# Mutating a nanobody against a PAAR domain-containing protein

How does a binder grip a surface made mostly of loops, where oily side chains lie among scattered charges and polar backbone? Burying the oily parts is favorable, but any polar group buried with them gives up water and needs a new partner. A nanobody meets this problem on a PAAR domain-containing protein from the Rhizobium/Agrobacterium group.

Target sequence: MPQPVSLKGHQHKCPVHDHEGGPITATQQSFVTVNGVAIATVGDVCVCTGIPTDDQIAEGSTLAFVEGKKIARLNDKCAHGGEIVEGITWIKFD

Starting nanobody: QVQLQESGGGLVQAGGSLRLSCAASGRTFYTGLMGWFRQAPGKEREFVAAINWDNGKIKYVDSVKGRFTISRDNSKNTVYLEMNSLKPEDTAVYYCGALILEEEDPSSLDGKQYWGQGTQVTVSS

Computed backbone of the complex, before any changes:
């Protein structure tokens, strides 16, 4: 099933106690954007806003890449065990 | 459907030059990215260069900066890779890749990754 593409600023949830999830804050690429906002890829930083700490996007599309990095989407997993919970509903990738 | 056709590969001596072409046919109204990847035997496919079709921004992998130049011809839906100062390490199958946004219905786009069949570049010492 194709999933909405995620951008810088989109939220992840984090299951670790007191971490509370938060936005994708640092993207490795600024080459491909939607309305000037960078598409997120595997390895990008998504911060936890409760206890301030960095999480990272760990999974992405197996088919679509920017600069050789897998495109991140709604529901893709993060390193702390959570997932991205936001995406652009009108642009989807498998 | 979009089809990608590479051409321009071949055998060249170290220090030589080649120009690769990739022509896209079919519908490309919403393409966001076209570019080049390469794969040497026994290695993973690696990113080489790409151009963002919408804004013209260009990106290269560090190992080819200053030697390779990517360019486009919008009237022909074609992207080129001019490879100069070639080294044996550049030997690989070069694949054209395109990330294209296709209309599924009036309010949504599907992002699709397309690949060509590849063209062999061999750089002899």
């Amino acid at each position: 099933m194709p999933q909405p593409v995620s951008l810088k600023g989109h939220q992840h949830k984090c299951p670790v106690h007191d971490h509370e999830g938060g936005p994708i804050t640092a993207t490795q690429q600024s080459f491909v954007t939607v309305n000037g906002v960078a598409i997120a890829t595997v390895g990008d930083v998504c911060v936890c806003t409760g206890i301030p700490t960095d999480d990272q996007i760990a999974e992405g599309s197996t088919l679509a890449f920017v600069e050789g990095k897998k495109i991140a989407r709604l529901n893709d997993k993060c390193a702390h065990g959570g997932e991205i919970v936001e995406g652009i509903t009108w642009i989807k990738f498998d | 459907q979009v089809q990608l056709q590479e051409s321009g590969g071949g055998l060249v001596q170290a220090g030589g030059s080649l120009r690769l072409s990739c022509a896209a046919s079919g519908r490309t109204f919403y393409t966001g990215l076209m570019g080049w990847f390469r794969q040497a035997p026994g290695k993973e496919r690696e990113f080489v260069a790409a151009i963002n079709w919408d804004n013209g921004k260009i990106k290269y992998v560090d190992s080819v900066k200053g030697r390779f130049t990517i360019s486009r011809d919008n009237s022909k839906n074609t992207v080129y890779l001019e490879m100069n100062s070639l080294k044996p390490e550049d030997t690989a199958v070069y694949y054209c890749g395109a990330l294209i946004l296709e209309e599924e219905d009036p309010s949504s786009l599907d992002g699709k990754q397309y690949w060509g069949q590849g063209t062999q570049v061999t750089v002899s010492s």

All structures and effects on binding described here come from computation, with nothing measured in a laboratory. Numbering runs sequentially along each chain and follows no antibody scheme. Every mutation is in the binder, and each mutant is built from and compared with the running best. That is initially the starting nanobody, which the model cannot place confidently on the target.

## L33I + N52Y + L101M

What is the predicted net effect on binding of L33I + N52Y + L101M?

Result: A net loss. The mutations add branching in CDR1, an aromatic ring in CDR2 and a flexible side chain in CDR3. Neither design has a reliable pose, so contacts cannot explain the loss.

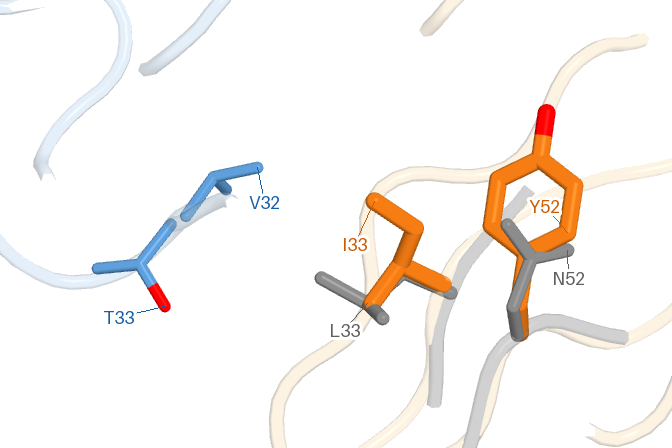
L33I + N52Y near target V32 and T33, with the earlier binder overlaid on the new pose, old side chains gray, new ones orange and target residues blue. These views use one predicted model apiece and draw its polar contacts as dashes; a bond that most other predictions lack is treated as absent in the text.

## K59E + L109P + G111A

What is the expected affinity change for K59E + L109P + G111A?

Result: A decrease. A CDR2 charge is reversed, while proline and alanine restrict the CDR3 backbone. Placement remains uncertain, and no single mutation can be blamed.

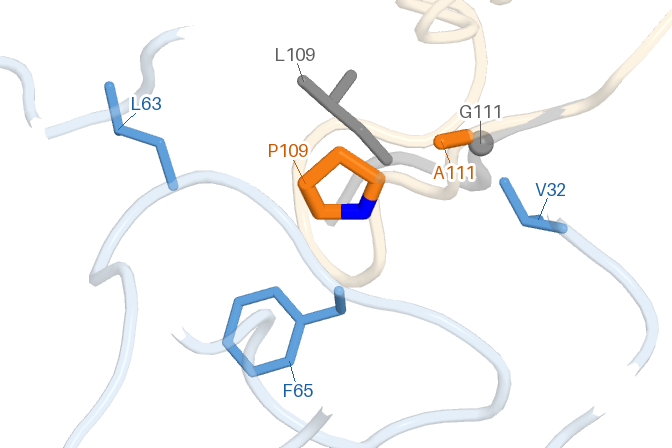
L109P + G111A near target V32, L63 and F65, with the earlier binder overlaid.

## I51P + G111A

Is I51P + G111A bad news for predicted binding?

Result: Yes, it is bad news. Proline removes a backbone hydrogen-bond donor in CDR2, and alanine limits flexibility in CDR3. Either could matter, but there is no trustworthy interface to inspect.

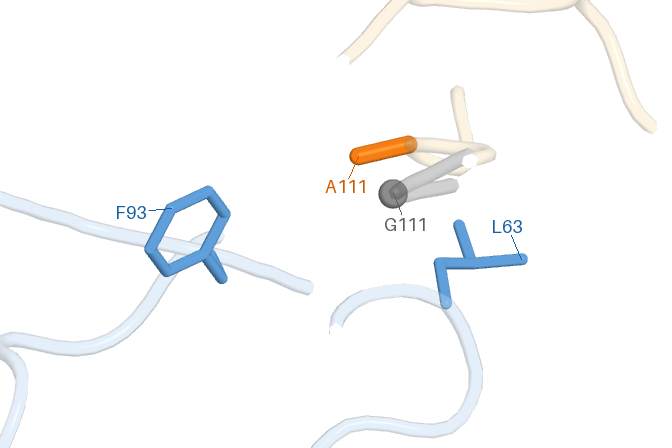
G111A near target L63 and F93, with the earlier binder overlaid.

## K57R + S107W + S108Y

Predicted verdict on K57R + S107W + S108Y?

Result: Detrimental. CDR2 keeps its positive charge, and small CDR3 serines become large aromatics. The added surface does not settle the binder into a pose.

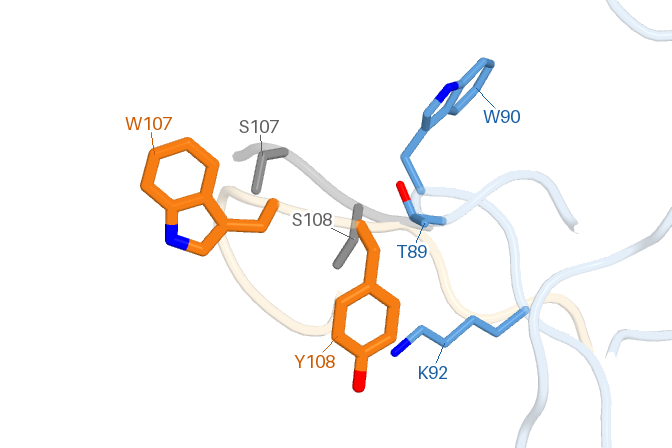
S107W + S108Y near target T89, W90 and K92.

## I58T

Suppose I58T is introduced. What happens to modelled binding?

Result: It probably weakens. This CDR2 side chain becomes smaller and more polar, but with placement still unresolved, the cause is unclear. The starting nanobody remains the running best.

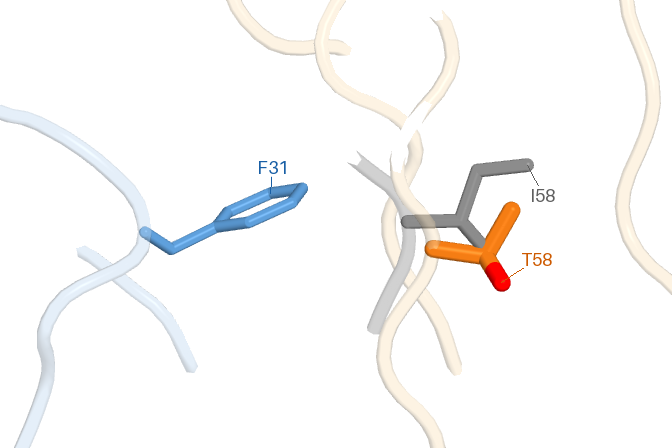
I58T near target F31.

## D110V

What is the computed binding verdict on D110V?

Result: Favorable, with much stronger binding predicted. A confident pose appears, with V110 in CDR3 resting against target P2. Aspartate is costly to strip of water, whereas valine suits proline's nonpolar ring. Valine also favors an extended backbone, which may help its neighbors: binder L109 hydrogen-bonds backbone to backbone with target W90 and K92, as binder G111 does with K92. D110V is carried forward.

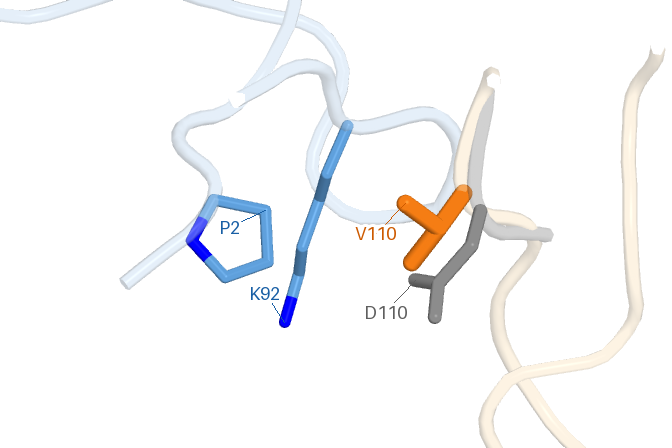
D110V near target P2 and K92.

## L101I + S108L + G111D

What net effect on binding is predicted for L101I + S108L + G111D?

Result: A large net loss, and the pose becomes uncertain. In the running best's CDR3, L101 grazes target I91 and F93, S108 lies against W90, and G111 pairs with the backbone of K92. A charged side chain may disturb that pairing, though the mutations cannot be separated here.

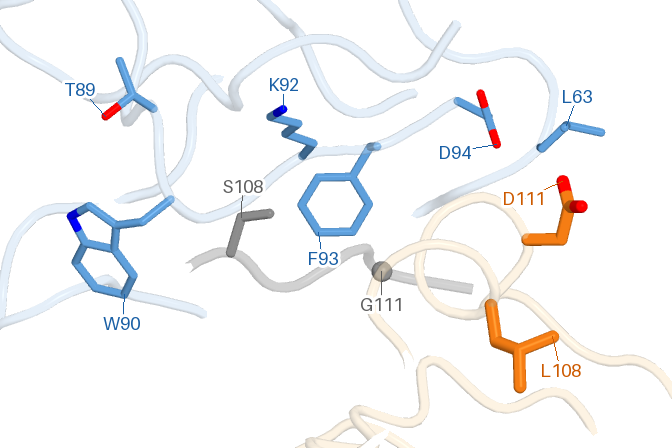
S108L + G111D near target W90, K92, F93 and D94, overlaid on the earlier pose.

## G111E

How is affinity expected to change with G111E?

Result: It decreases sharply. This CDR3 mutation alone costs the confident pose, in which glycine bonds to the backbone of target K92. The nearby lysine might seem to invite an acid, but the close approach probably needs glycine's small size or flexibility. The aspartate mutant fits that reading.

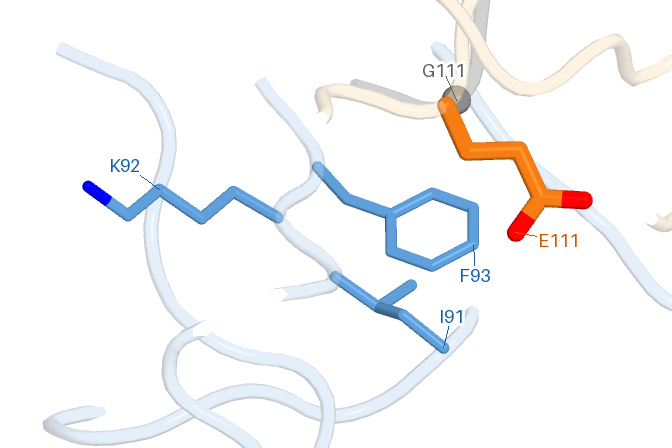
G111E near target I91, K92 and F93.

## L33Y + L99E + L109I

Does the model see L33Y + L99E + L109I as bad news for binding?

Result: Yes, very bad news, and no dependable pose remains. Beforehand, L33 in CDR1 touches target F31 and V32, L99 in CDR3 touches A64 and F93, and L109 pairs with the backbone of W90 and K92. Putting a charge against the nonpolar A64 and F93 is a plausible cause, although the other mutations may contribute.

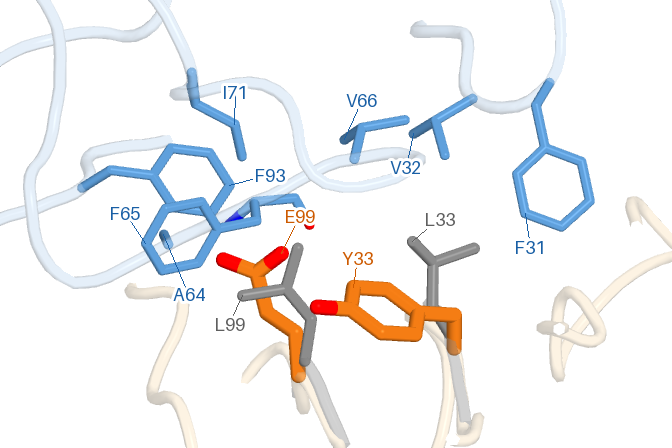
L33Y + L99E near target F31, V32, A64 and F93, overlaid on the earlier pose.

## K59R + L99Y

Computed verdict on K59R + L99Y?

Result: Strongly detrimental, with placement again in doubt. Binder K59 in CDR2 originally lies along target F31 and E67, and arginine preserves its charge. Tyrosine may be too bulky or polar for leucine's place against A64 and F93. Both replacements of L99 accompany large losses, but neither is tested alone.

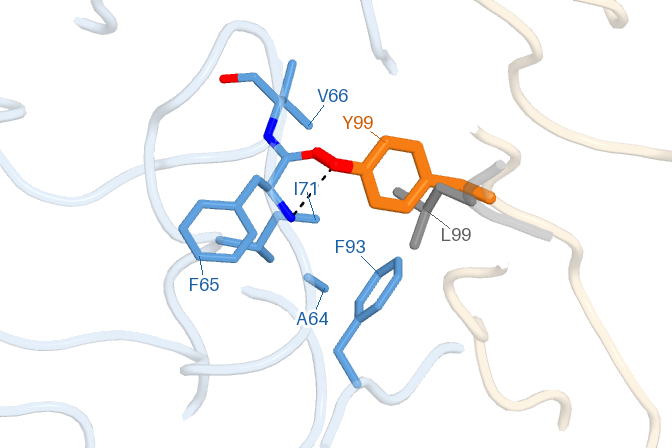
L99Y near target A64, I71 and F93.

## V110T

If V110T is introduced, what does the model expect of binding?

Result: It probably weakens. Threonine still meets target P2, but a salt bridge between binder E104 and target K92 disappears. Since threonine has nearly valine's shape, with a hydroxyl replacing a methyl, this CDR3 position appears to prefer a nonpolar side chain.

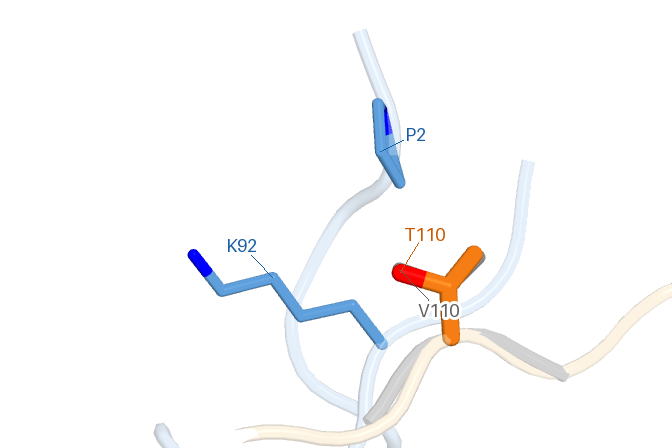
V110T near target P2 and K92.

## I58Y + L101F + L109F

What is the predicted binding verdict on I58Y + L101F + L109F?

Result: Indifferent, with no real change. In CDR2, Y58 only brushes target F31, as isoleucine does. In CDR3, F101 turns a glancing contact into packing against target F93, and F109 retains the backbone bonds to W90 and K92. Binder L99 loses contact with A64, so gains and losses may cancel. The running best stays.

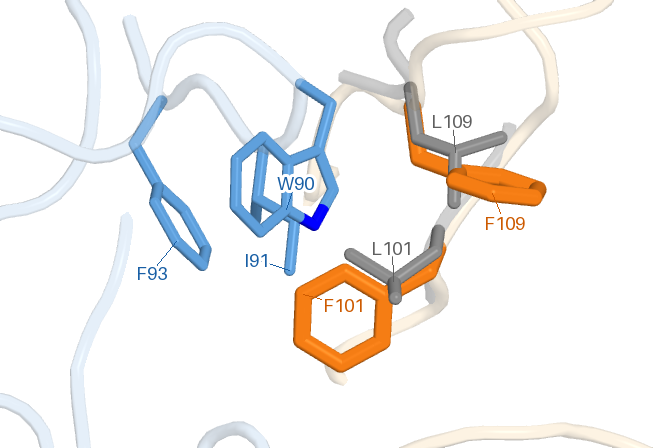
L101F + L109F near target W90, I91 and F93.

## L101G + S107Q

What is the modelled net effect of L101G + S107Q on binding?

Result: A large net loss. Within CDR3, position 107 skims target W90 before and after, while position 101 loses its light touch on I91 and F93. So small a contact change hardly explains the loss. Glycine may also loosen the loop.

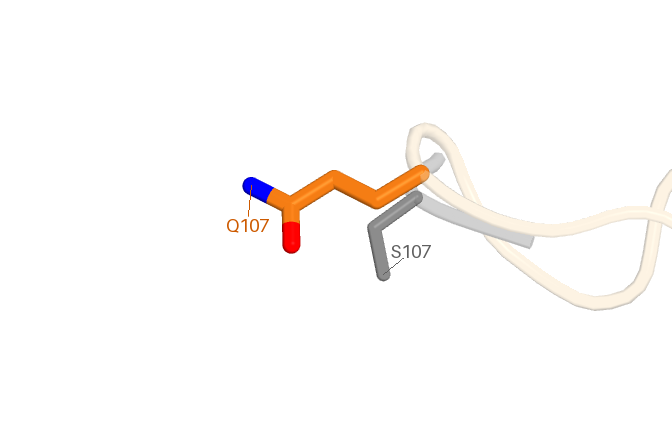
S107Q, with no target residue near enough to be drawn.

## L109Q

What affinity change is expected for L109Q?

Result: A decrease. The backbone bonds from this CDR3 position to target W90 and K92 fade to faint contact. Binder S108 leaves W90, and the E104 salt bridge to K92 breaks. New packing on target A64, I71 and F93 does not compensate. Since phenylalanine preserves the bonds, a hydrophobic side chain may help hold this backbone in place.

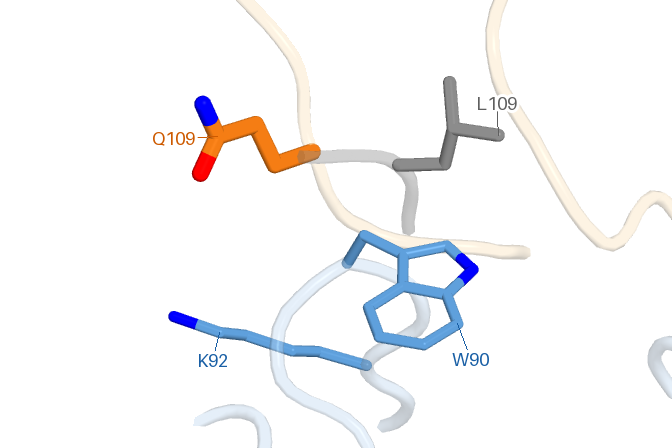
L109Q near target W90 and K92.

## L33E + Q113T

Is L33E + Q113T predicted to be bad news for binding?

Result: No, it is very good news. In CDR1, L33 packs against target F31 and V32, whereas E33 packs against F31 and V66 and hydrogen-bonds to the backbone of E67. In CDR3, Q113 simply rests on target L63, whereas T113 bonds backbone to backbone with it, bonds to the backbone of F65 and lies against that residue.

Elsewhere, binder K59 gains a salt bridge to target E67, L99 reaches I71, and K112 meets L63. Both new polar side chains seem well placed for the target's backbone, but neither can claim the gain alone. Both are carried forward.

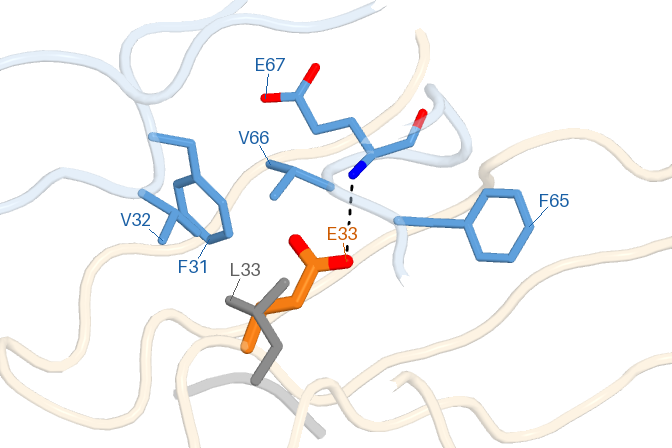
L33E near target F31, V32, V66 and E67.

## G32L + S108L + K112R

Modelled verdict on G32L + S108L + K112R?

Result: Beneficial. In CDR1, L32 packs against target V32, which glycine only grazes. In CDR3, L108 covers target K92 as well as W90, and R112 keeps lysine's contact with L63. Binder L101 settles onto F93, and G111 adds a backbone bond to D94.

Fuller nonpolar packing and longer backbone pairing plausibly outweigh the loss of the salt bridge from binder E104 to target K92. S108L is also part of the earlier G111D mutant, so that loss need not reflect the leucine. All three mutations are carried forward.

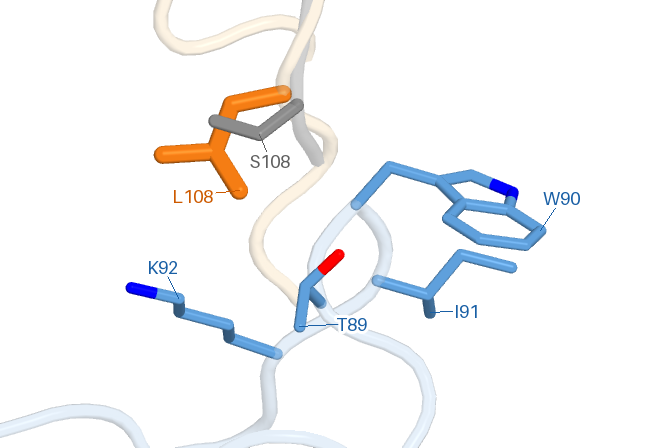
S108L near target T89, W90, I91 and K92.

## L32Q + E33R + L109F

Suppose L32Q + E33R + L109F is introduced. What happens to predicted binding?

Result: It likely weakens greatly, and the pose is no longer reliable. Glutamine replaces the leucine lying on target V32, and arginine replaces the glutamate bonded to the backbone of E67. L109, which pairs with W90 and K92, tolerates phenylalanine in an earlier mutant, so suspicion falls on the CDR1 mutations.

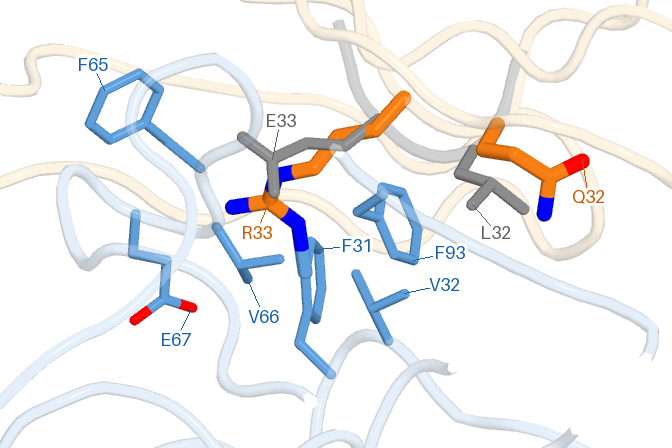
L32Q + E33R near target F31, V32, V66 and E67.

## The final design

The overall best combines G32L + L33E + S108L + D110V + K112R + Q113T. It has a confident modelled interface and is predicted to bind far better than the start.

Final sequence: QVQLQESGGGLVQAGGSLRLSCAASGRTFYTLEMGWFRQAPGKEREFVAAINWDNGKIKYVDSVKGRFTISRDNSKNTVYLEMNSLKPEDTAVYYCGALILEEEDPSLLVGRTYWGQGTQVTVSS

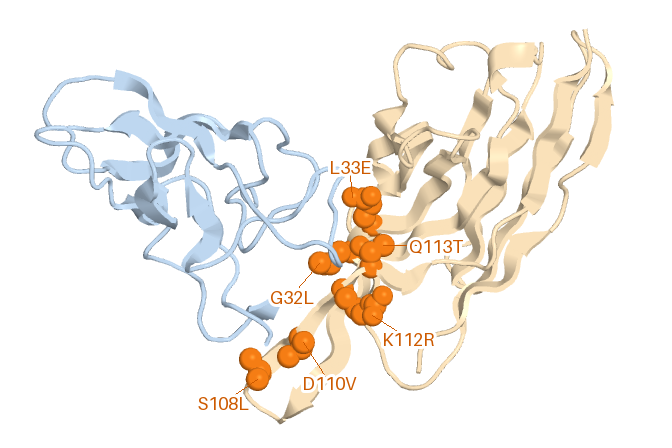
The final complex, with the target pale blue, the binder pale orange and side chains that differ from the start as orange spheres.

## What this target wants from a binder

The predictions favor a CDR3 that pairs with the target's backbone: L109 and G111 along W90, K92 and D94, and T113 along L63 and F65. They favor a hydrophobic residue at 109, glycine at 111 and valine at 110, facing target P2. Binder leucines supply nonpolar cover, with L99 on target A64, I71 and F93, L101 on F93, and L108 on W90 and K92.

In CDR1, the favored pair is leucine against target V32 and glutamate bonding to the backbone of E67. Binder A50, N52 and K59 surround target F31, while framework residues F37, F47 and W115 meet G68, E67 and F65, respectively.

The clearest things to avoid, each predicted to hurt on its own, are glutamate at 111, glutamine at 109 and a return to a polar residue at 110. Combined mutants also caution against charge or extra bulk at 99, glycine at 101, and glutamine at 32 together with arginine at 33.